# Editing a minibinder against a Penicillium DUF6314 protein

The target is a DUF6314 domain-containing protein from Penicillium.

Target sequence: MAASYPTPATLLKFLSGPTWSLTRNLRSTNKNEINGQLLGTATFTNLVASDEEQDWLYTESGQFPTSSALPPALAGMASATWSKKYIWRLNNAPSELSAWFVKVGSSSNEADYLFHKFDFQSDANISINSAEQYAAPVPILPEGIPSDQTRVLQARGDHLCINDMYRTSYAFRFHRDTNELLSWSSLHVVRGPAKSQEITNHYIPQ

Starting binder: NKKLLMEKEIQFDGEYVIIVVYISDRKLIIHLYFEDGESFIVTIPIESDNIPLEDIEAYIPAVLAYVAKFREFRRKRRR

All structures and binding outcomes here are computed predictions, untested by experiment.

## Trial 1

With the starting binder as the template, I41T, Y66H and A68P lower predicted affinity. The binder shifts, and on its edge strand T41 pairs with the backbone of the target's T81 instead of S83. In the helix, H66 leaves the target's F64 and P65 for L70 and P71. P68 makes no lasting contact, but proline lacks an amide hydrogen and may disturb the helix.

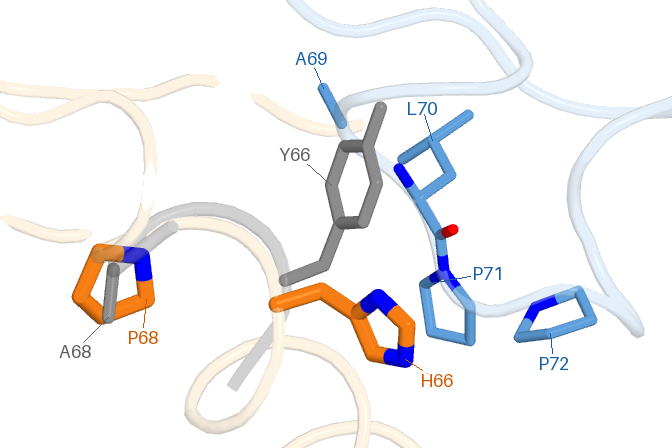
Y66H and A68P near the target's L70 and P71, with the old binder overlaid on the new pose, old side chains gray, new ones orange and target residues blue. The close-ups each come from a single predicted structure, whose polar contacts are dashed; the description keeps to bonds found in a majority of the models.

## Trial 2

Under E38D, F40L and I41T, the interface is predicted to become stronger. The shorter D38 keeps the salt bridge to the target's K84 and the hydrogen bond to Y86, while adding packing against Y86 and F101. L40 still rests on the target's K84, and T41 retains the backbone pairing with S83. The binder's E72 loses its salt bridges but escapes the like charge of the target's E60. The closer fit of D38 may help, although no edit is isolated. All three carry forward into the new template.

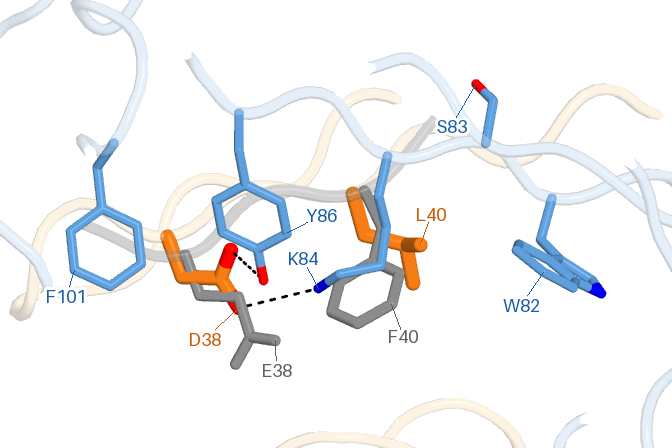
E38D and F40L beside the target's K84, Y86 and F101.

## Trial 3

If we introduce E72P, R75V and K76R, we expect looser binding. In the binder's tail, P72 meets the target's L26 and V75 finds F101, F115 and Y166, but R76 approaches the similarly charged K195. The binder moves, and its D38 loses the hydrogen bond to the target's Y86. These costs may outweigh the new hydrophobic contacts.

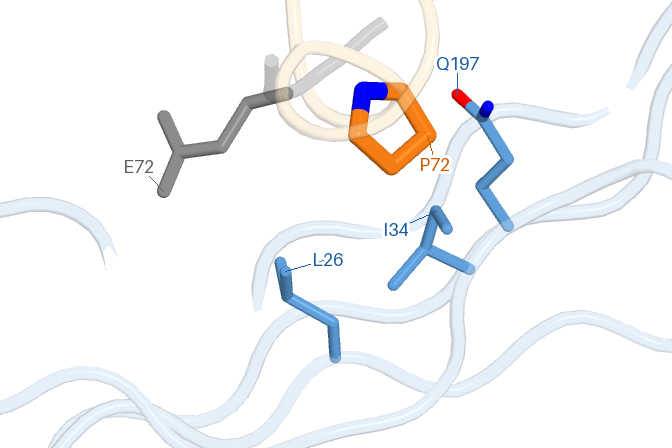
E72P near the target's L26 and I34, with the old binder overlaid on the new pose.

## Trial 4

The combination Y33F, F73S and R78L probably binds more loosely than the template in the prediction. F33 preserves contact with the target's V104, and position 78 stays unengaged. S73 exchanges packing against the target's V190 for a hydrogen bond to K195, perhaps poor compensation for an aromatic ring.

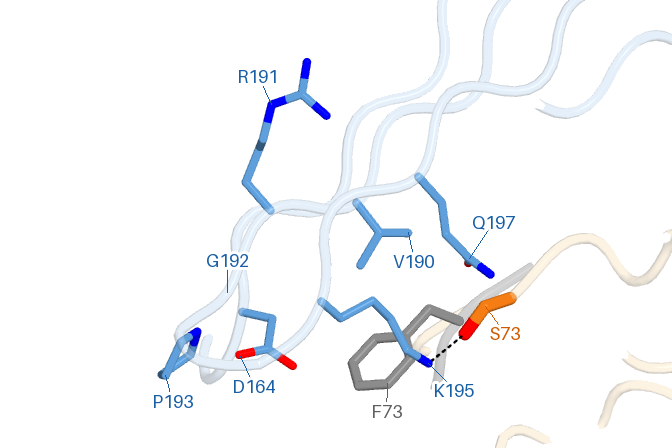
F73S near the target's V190 and K195.

## Trial 5

Relative to the template, D36M, E72F and R75L lower predicted affinity. All three find hydrophobic partners on the target: M36 meets F101, F72 meets I199, and L75 lies among F101, H159, C161 and Y166. However, the binder repositions, its D38 parts from the target's F101 and loses the Y86 hydrogen bond, and its Y33 leaves V104. New packing seems insufficient when established contacts go.

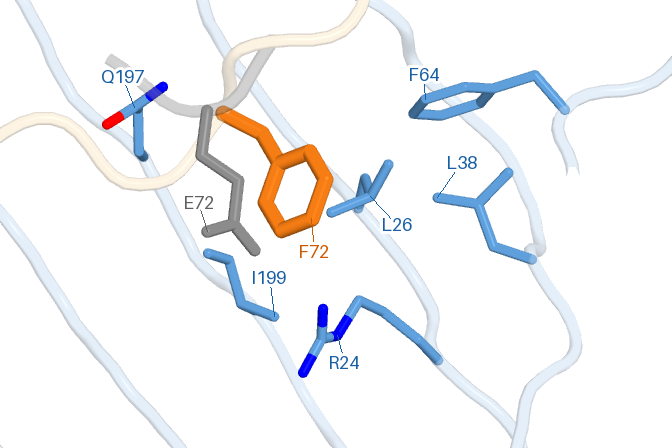
E72F near the target's L26 and I199, with the old binder overlaid on the new pose.

## Trial 6

Under Y59F, K69R and E72D, the modelled interface becomes weaker. R69 reaches the target's I34, and D72 lies against I199. In the helix, F59 keeps the target's L74 but releases G76 and M77, while the binder's I44 also leaves G76. A looser hold on this short target helix is a plausible cause.

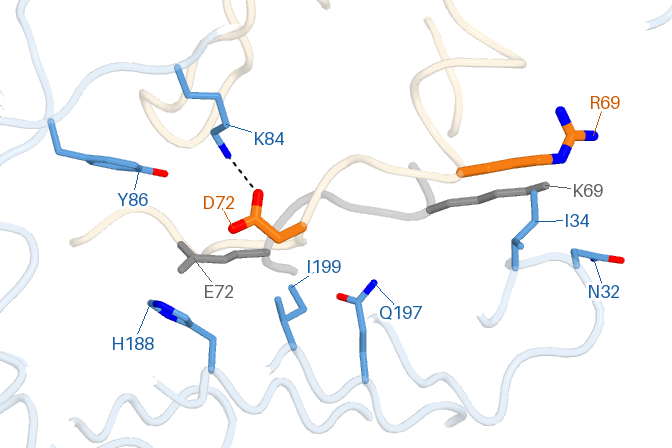
E72D and K69R near the target's I199 and I34.

## Trial 7

If we introduce D13G, I44L and R78A, we expect much looser binding. G13 cannot make the aspartate's salt bridge to the target's K195. L44, though an isomer of isoleucine, moves from the target's G76 and M77 to A80, and the binder's Y59 and V63 lose contacts there too. Position 78 remains free, so the lost charge pair and disturbed packing are the likelier causes.

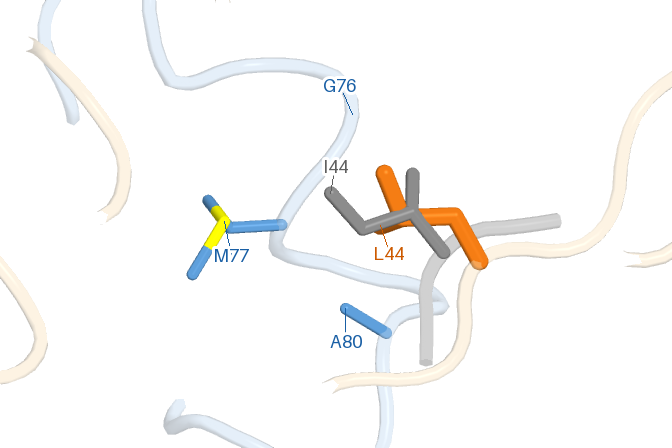
I44L beside the target's G76, M77 and A80.

## Trial 8

With A68P, F70V and R78Y, binding is predicted to be far looser than the template's. The small V70 touches the target's F64 but gives up G36 and L38, while Y78 gains Y113. Proline again enters the helix without contacting the target, and again the binder shifts. Either helix distortion or the missing ring could be responsible.

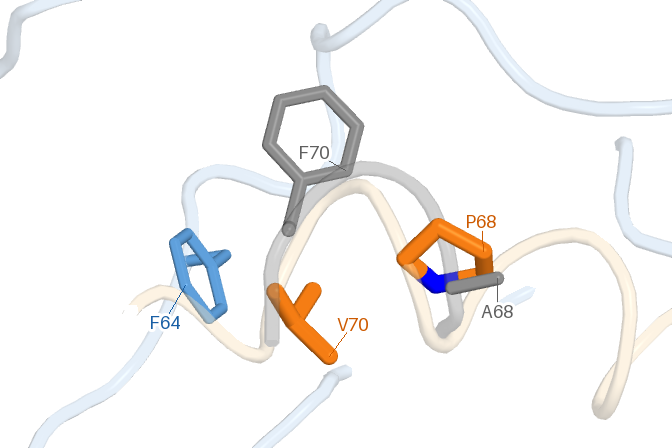
F70V and A68P with the target's F64, the old binder overlaid on the new pose.

## Trial 9

Against the template, L40G, V42T and F73I sharply lower predicted affinity. G40 has no side chain to lay against the target's K84, and T42 leaves F64 for M77 and A80. I73 moves from the target's V190 to K195 and Q197. Glycine's flexibility and threonine's polarity may loosen the strand's hydrophobic face, consistent with the binder's changed position.

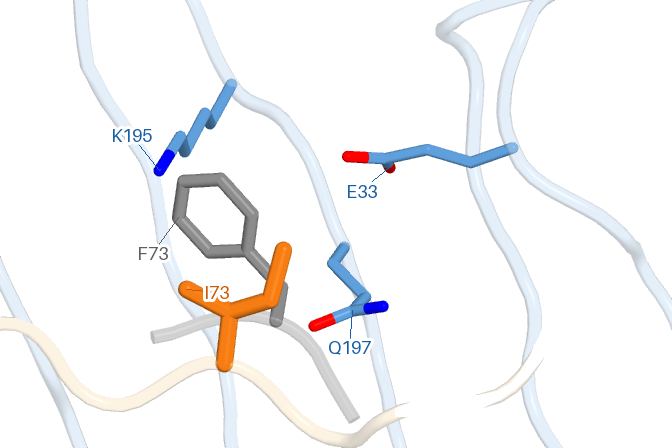
F73I near the target's K195 and Q197, with the old binder overlaid on the new pose.

## Trial 10

Under Y33I, I44V and R74Q, the interface is predicted to become much weaker. I33 still meets the target's V104, and position 74 has no stable partner before or after. V44, one carbon shorter than isoleucine, only grazes the target's G76 and M77. This suggests a close fit at 44, though the contacts hardly explain so large a drop.

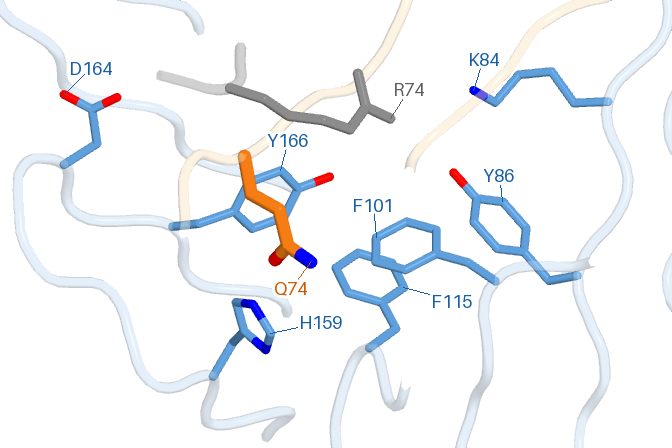
R74Q with the target's F101, F115 and Y166 nearby.

## Trial 11

If we introduce Y33R, D38A and R74K, we expect far looser binding. R33 only brushes the target's V104, and A38 forfeits the bonds to K84 and Y86. K74 gains hydrogen bonds to the target's Y86 and Y166, but the binder moves and its strand unpairs from T81 and S83. The aspartate may help hold that strand in place.

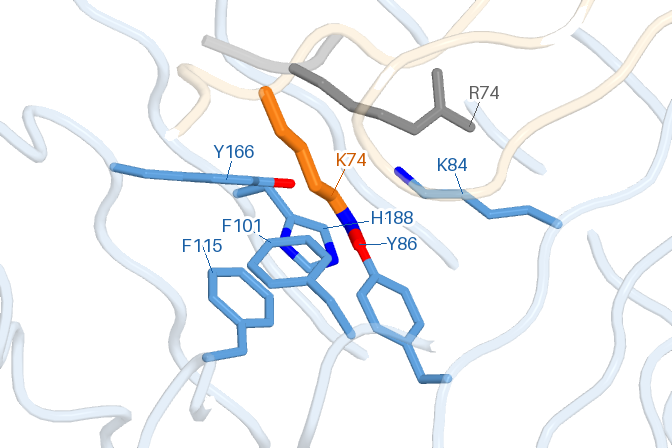
R74K near the target's Y86 and Y166, with the old binder overlaid on the new pose.

## Trial 12

The set L40P, I44E and F73Y is predicted to fare far worse than the template. No reliable bound arrangement emerges, so new contacts cannot be assigned. Proline may distort the strand where L40 met the target's K84, and glutamate puts a charge where I44 covered G76 and M77.

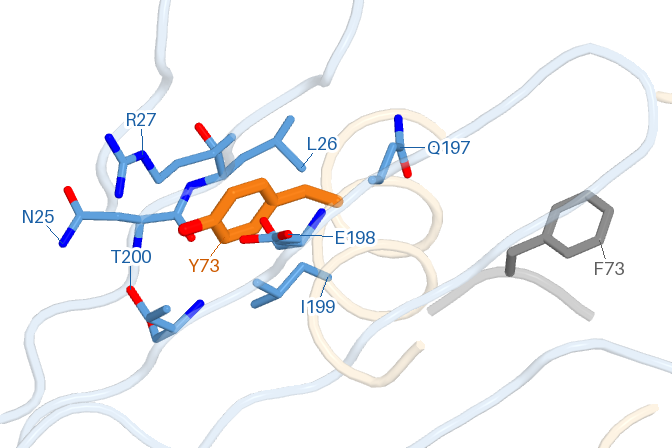
F73Y, with the variant overlaid on the template's pose, near the target's L26, Q197 and I199.

## Trial 13

With the template as the baseline, L40Y, Y59F and E72Q lower predicted affinity. Y40 keeps contact with the target's K84, and Q72 gains a hydrogen bond to H188. As in trial 6, F59 loses the target's G76 and M77, and now the binder's V63 and Y66 also leave M77. The tyrosine hydroxyl may help position the helix.

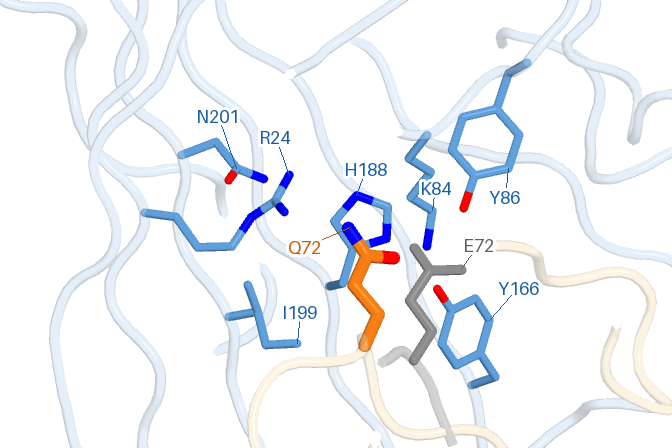
E72Q near the target's H188 and I199.

## Trial 14

Under T41P, K69I and K76V, the modelled interface becomes much weaker. I69 fits against the target's R24, L26 and L38, whereas lysine only grazed L26, and V76 contributes little contact. P41 loses the backbone pairing with the target's S83, and the binder shifts. Proline's inability to donate a strand hydrogen bond probably outweighs the added packing.

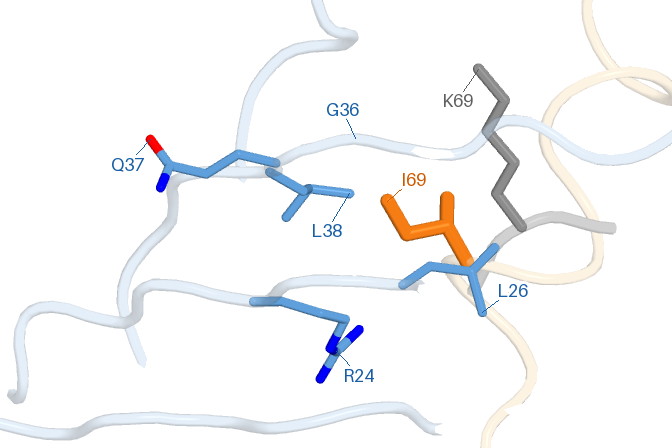
K69I beside the target's R24, L26 and L38, with the old binder overlaid on the new pose.

## Trial 15

If we introduce T43I, K69F and R75F, we expect much tighter binding. The binder resettles, with I43 preserving the backbone pairing to the target's T81. F69 spreads across the target's L26, I34, G36, Q37 and L38, and its backbone bonds to R24. F75 meets the target's F101, F115 and C161, where arginine had no steady partner.

Smaller hydrophobic residues reached both patches in trials 3, 5 and 14 without a net gain. The rings may fill them better, or may simply benefit from less disruptive companion edits. All three edits enter the template.

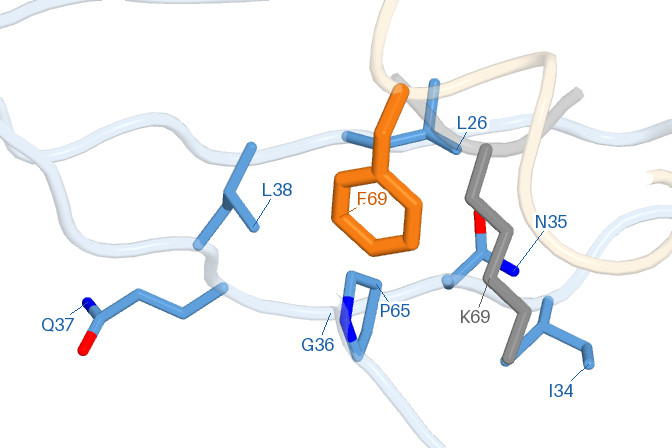
K69F against the target's L26, I34 and L38, with the old binder overlaid on the new pose.

## Trial 16

The combination I43F, A58V and A62G is predicted to bind far more loosely than this template. F43 maintains the pairing with the target's T81, but V58 loses a marginal contact with L74 and G62 largely releases M77. The binder's Y59 also loses a hydrogen bond to the backbone of the target's A73. Glycine may both leave a gap and destabilize the helix.

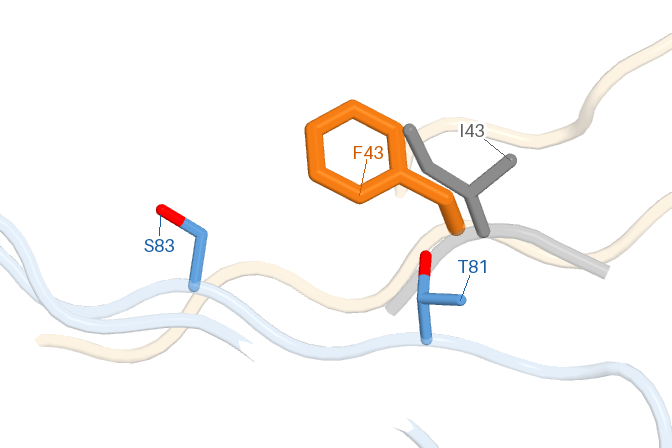
I43F beside the target's T81 and S83.

## Trial 17

Relative to the template, Y33P, D38N and T41I lower predicted affinity. I41 keeps the pairing with the target's S83, but P33 leaves V104. Neutral N38 trades the bonds to the target's K84 and Y86 for one to the K85 backbone. As with alanine in trial 11, losing the charge may matter, although position 33 changes both times.

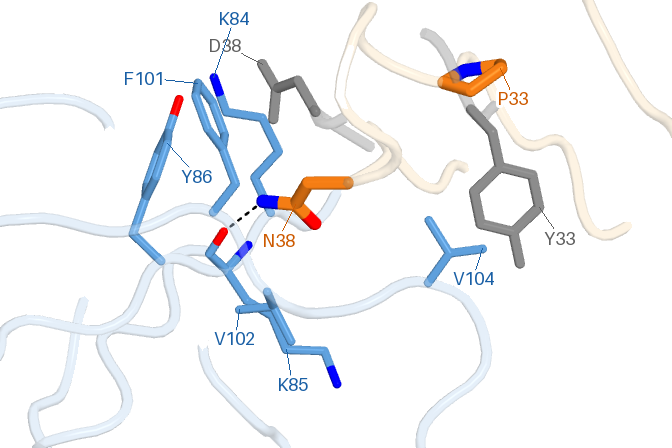
D38N and Y33P near the target's K84, Y86 and V104.

## The final design

The best design comes from trial 15 and carries E38D, F40L, I41T, T43I, K69F and R75F. Its modelled interface is confident and is predicted to be far stronger than the starting one.

Final binder: NKKLLMEKEIQFDGEYVIIVVYISDRKLIIHLYFEDGDSLTVIIPIESDNIPLEDIEAYIPAVLAYVAFFREFRFKRRR

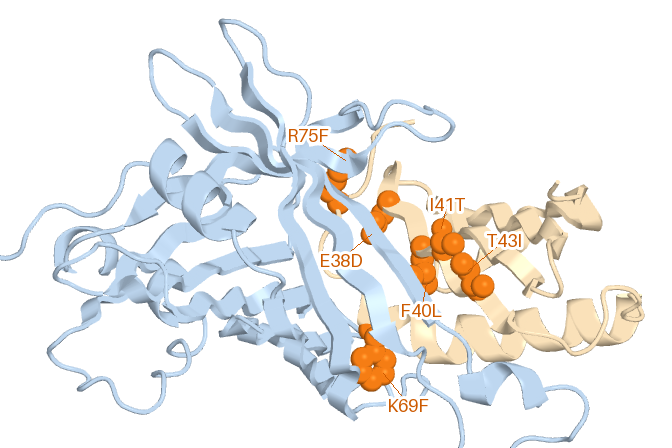
The final complex, with the target pale blue, the binder pale orange and side chains that differ from the start as orange spheres.

## What the target wants

The predictions favor an edge strand whose positions 41 and 43 pair with the target's S83 and T81. Beside them, they favor aspartate at 38 for the target's K84 and Y86, leucine at 40 against K84, and valine at 42 against F64. The binder's I44, Y59, A62 and V63 enclose the target's M77, while its Y33 and D13 reach V104 and K195.

Aromatic rings suit the remaining patches: the binder's Y66, F69 and F70 cover the region around the target's L26, L38 and F64, and its F73 and F75 meet F101 and F115. The binder's E72 pairs with the target's R24, and every variant replacing it ranks lower.

Since edits come in groups, individual assignments remain inferences. The predictions disfavor proline or glycine in the contacting strand and helix, replacing I44 or Y59, neutralizing D38, and gaining hydrophobic contacts at the expense of the strand's anchors.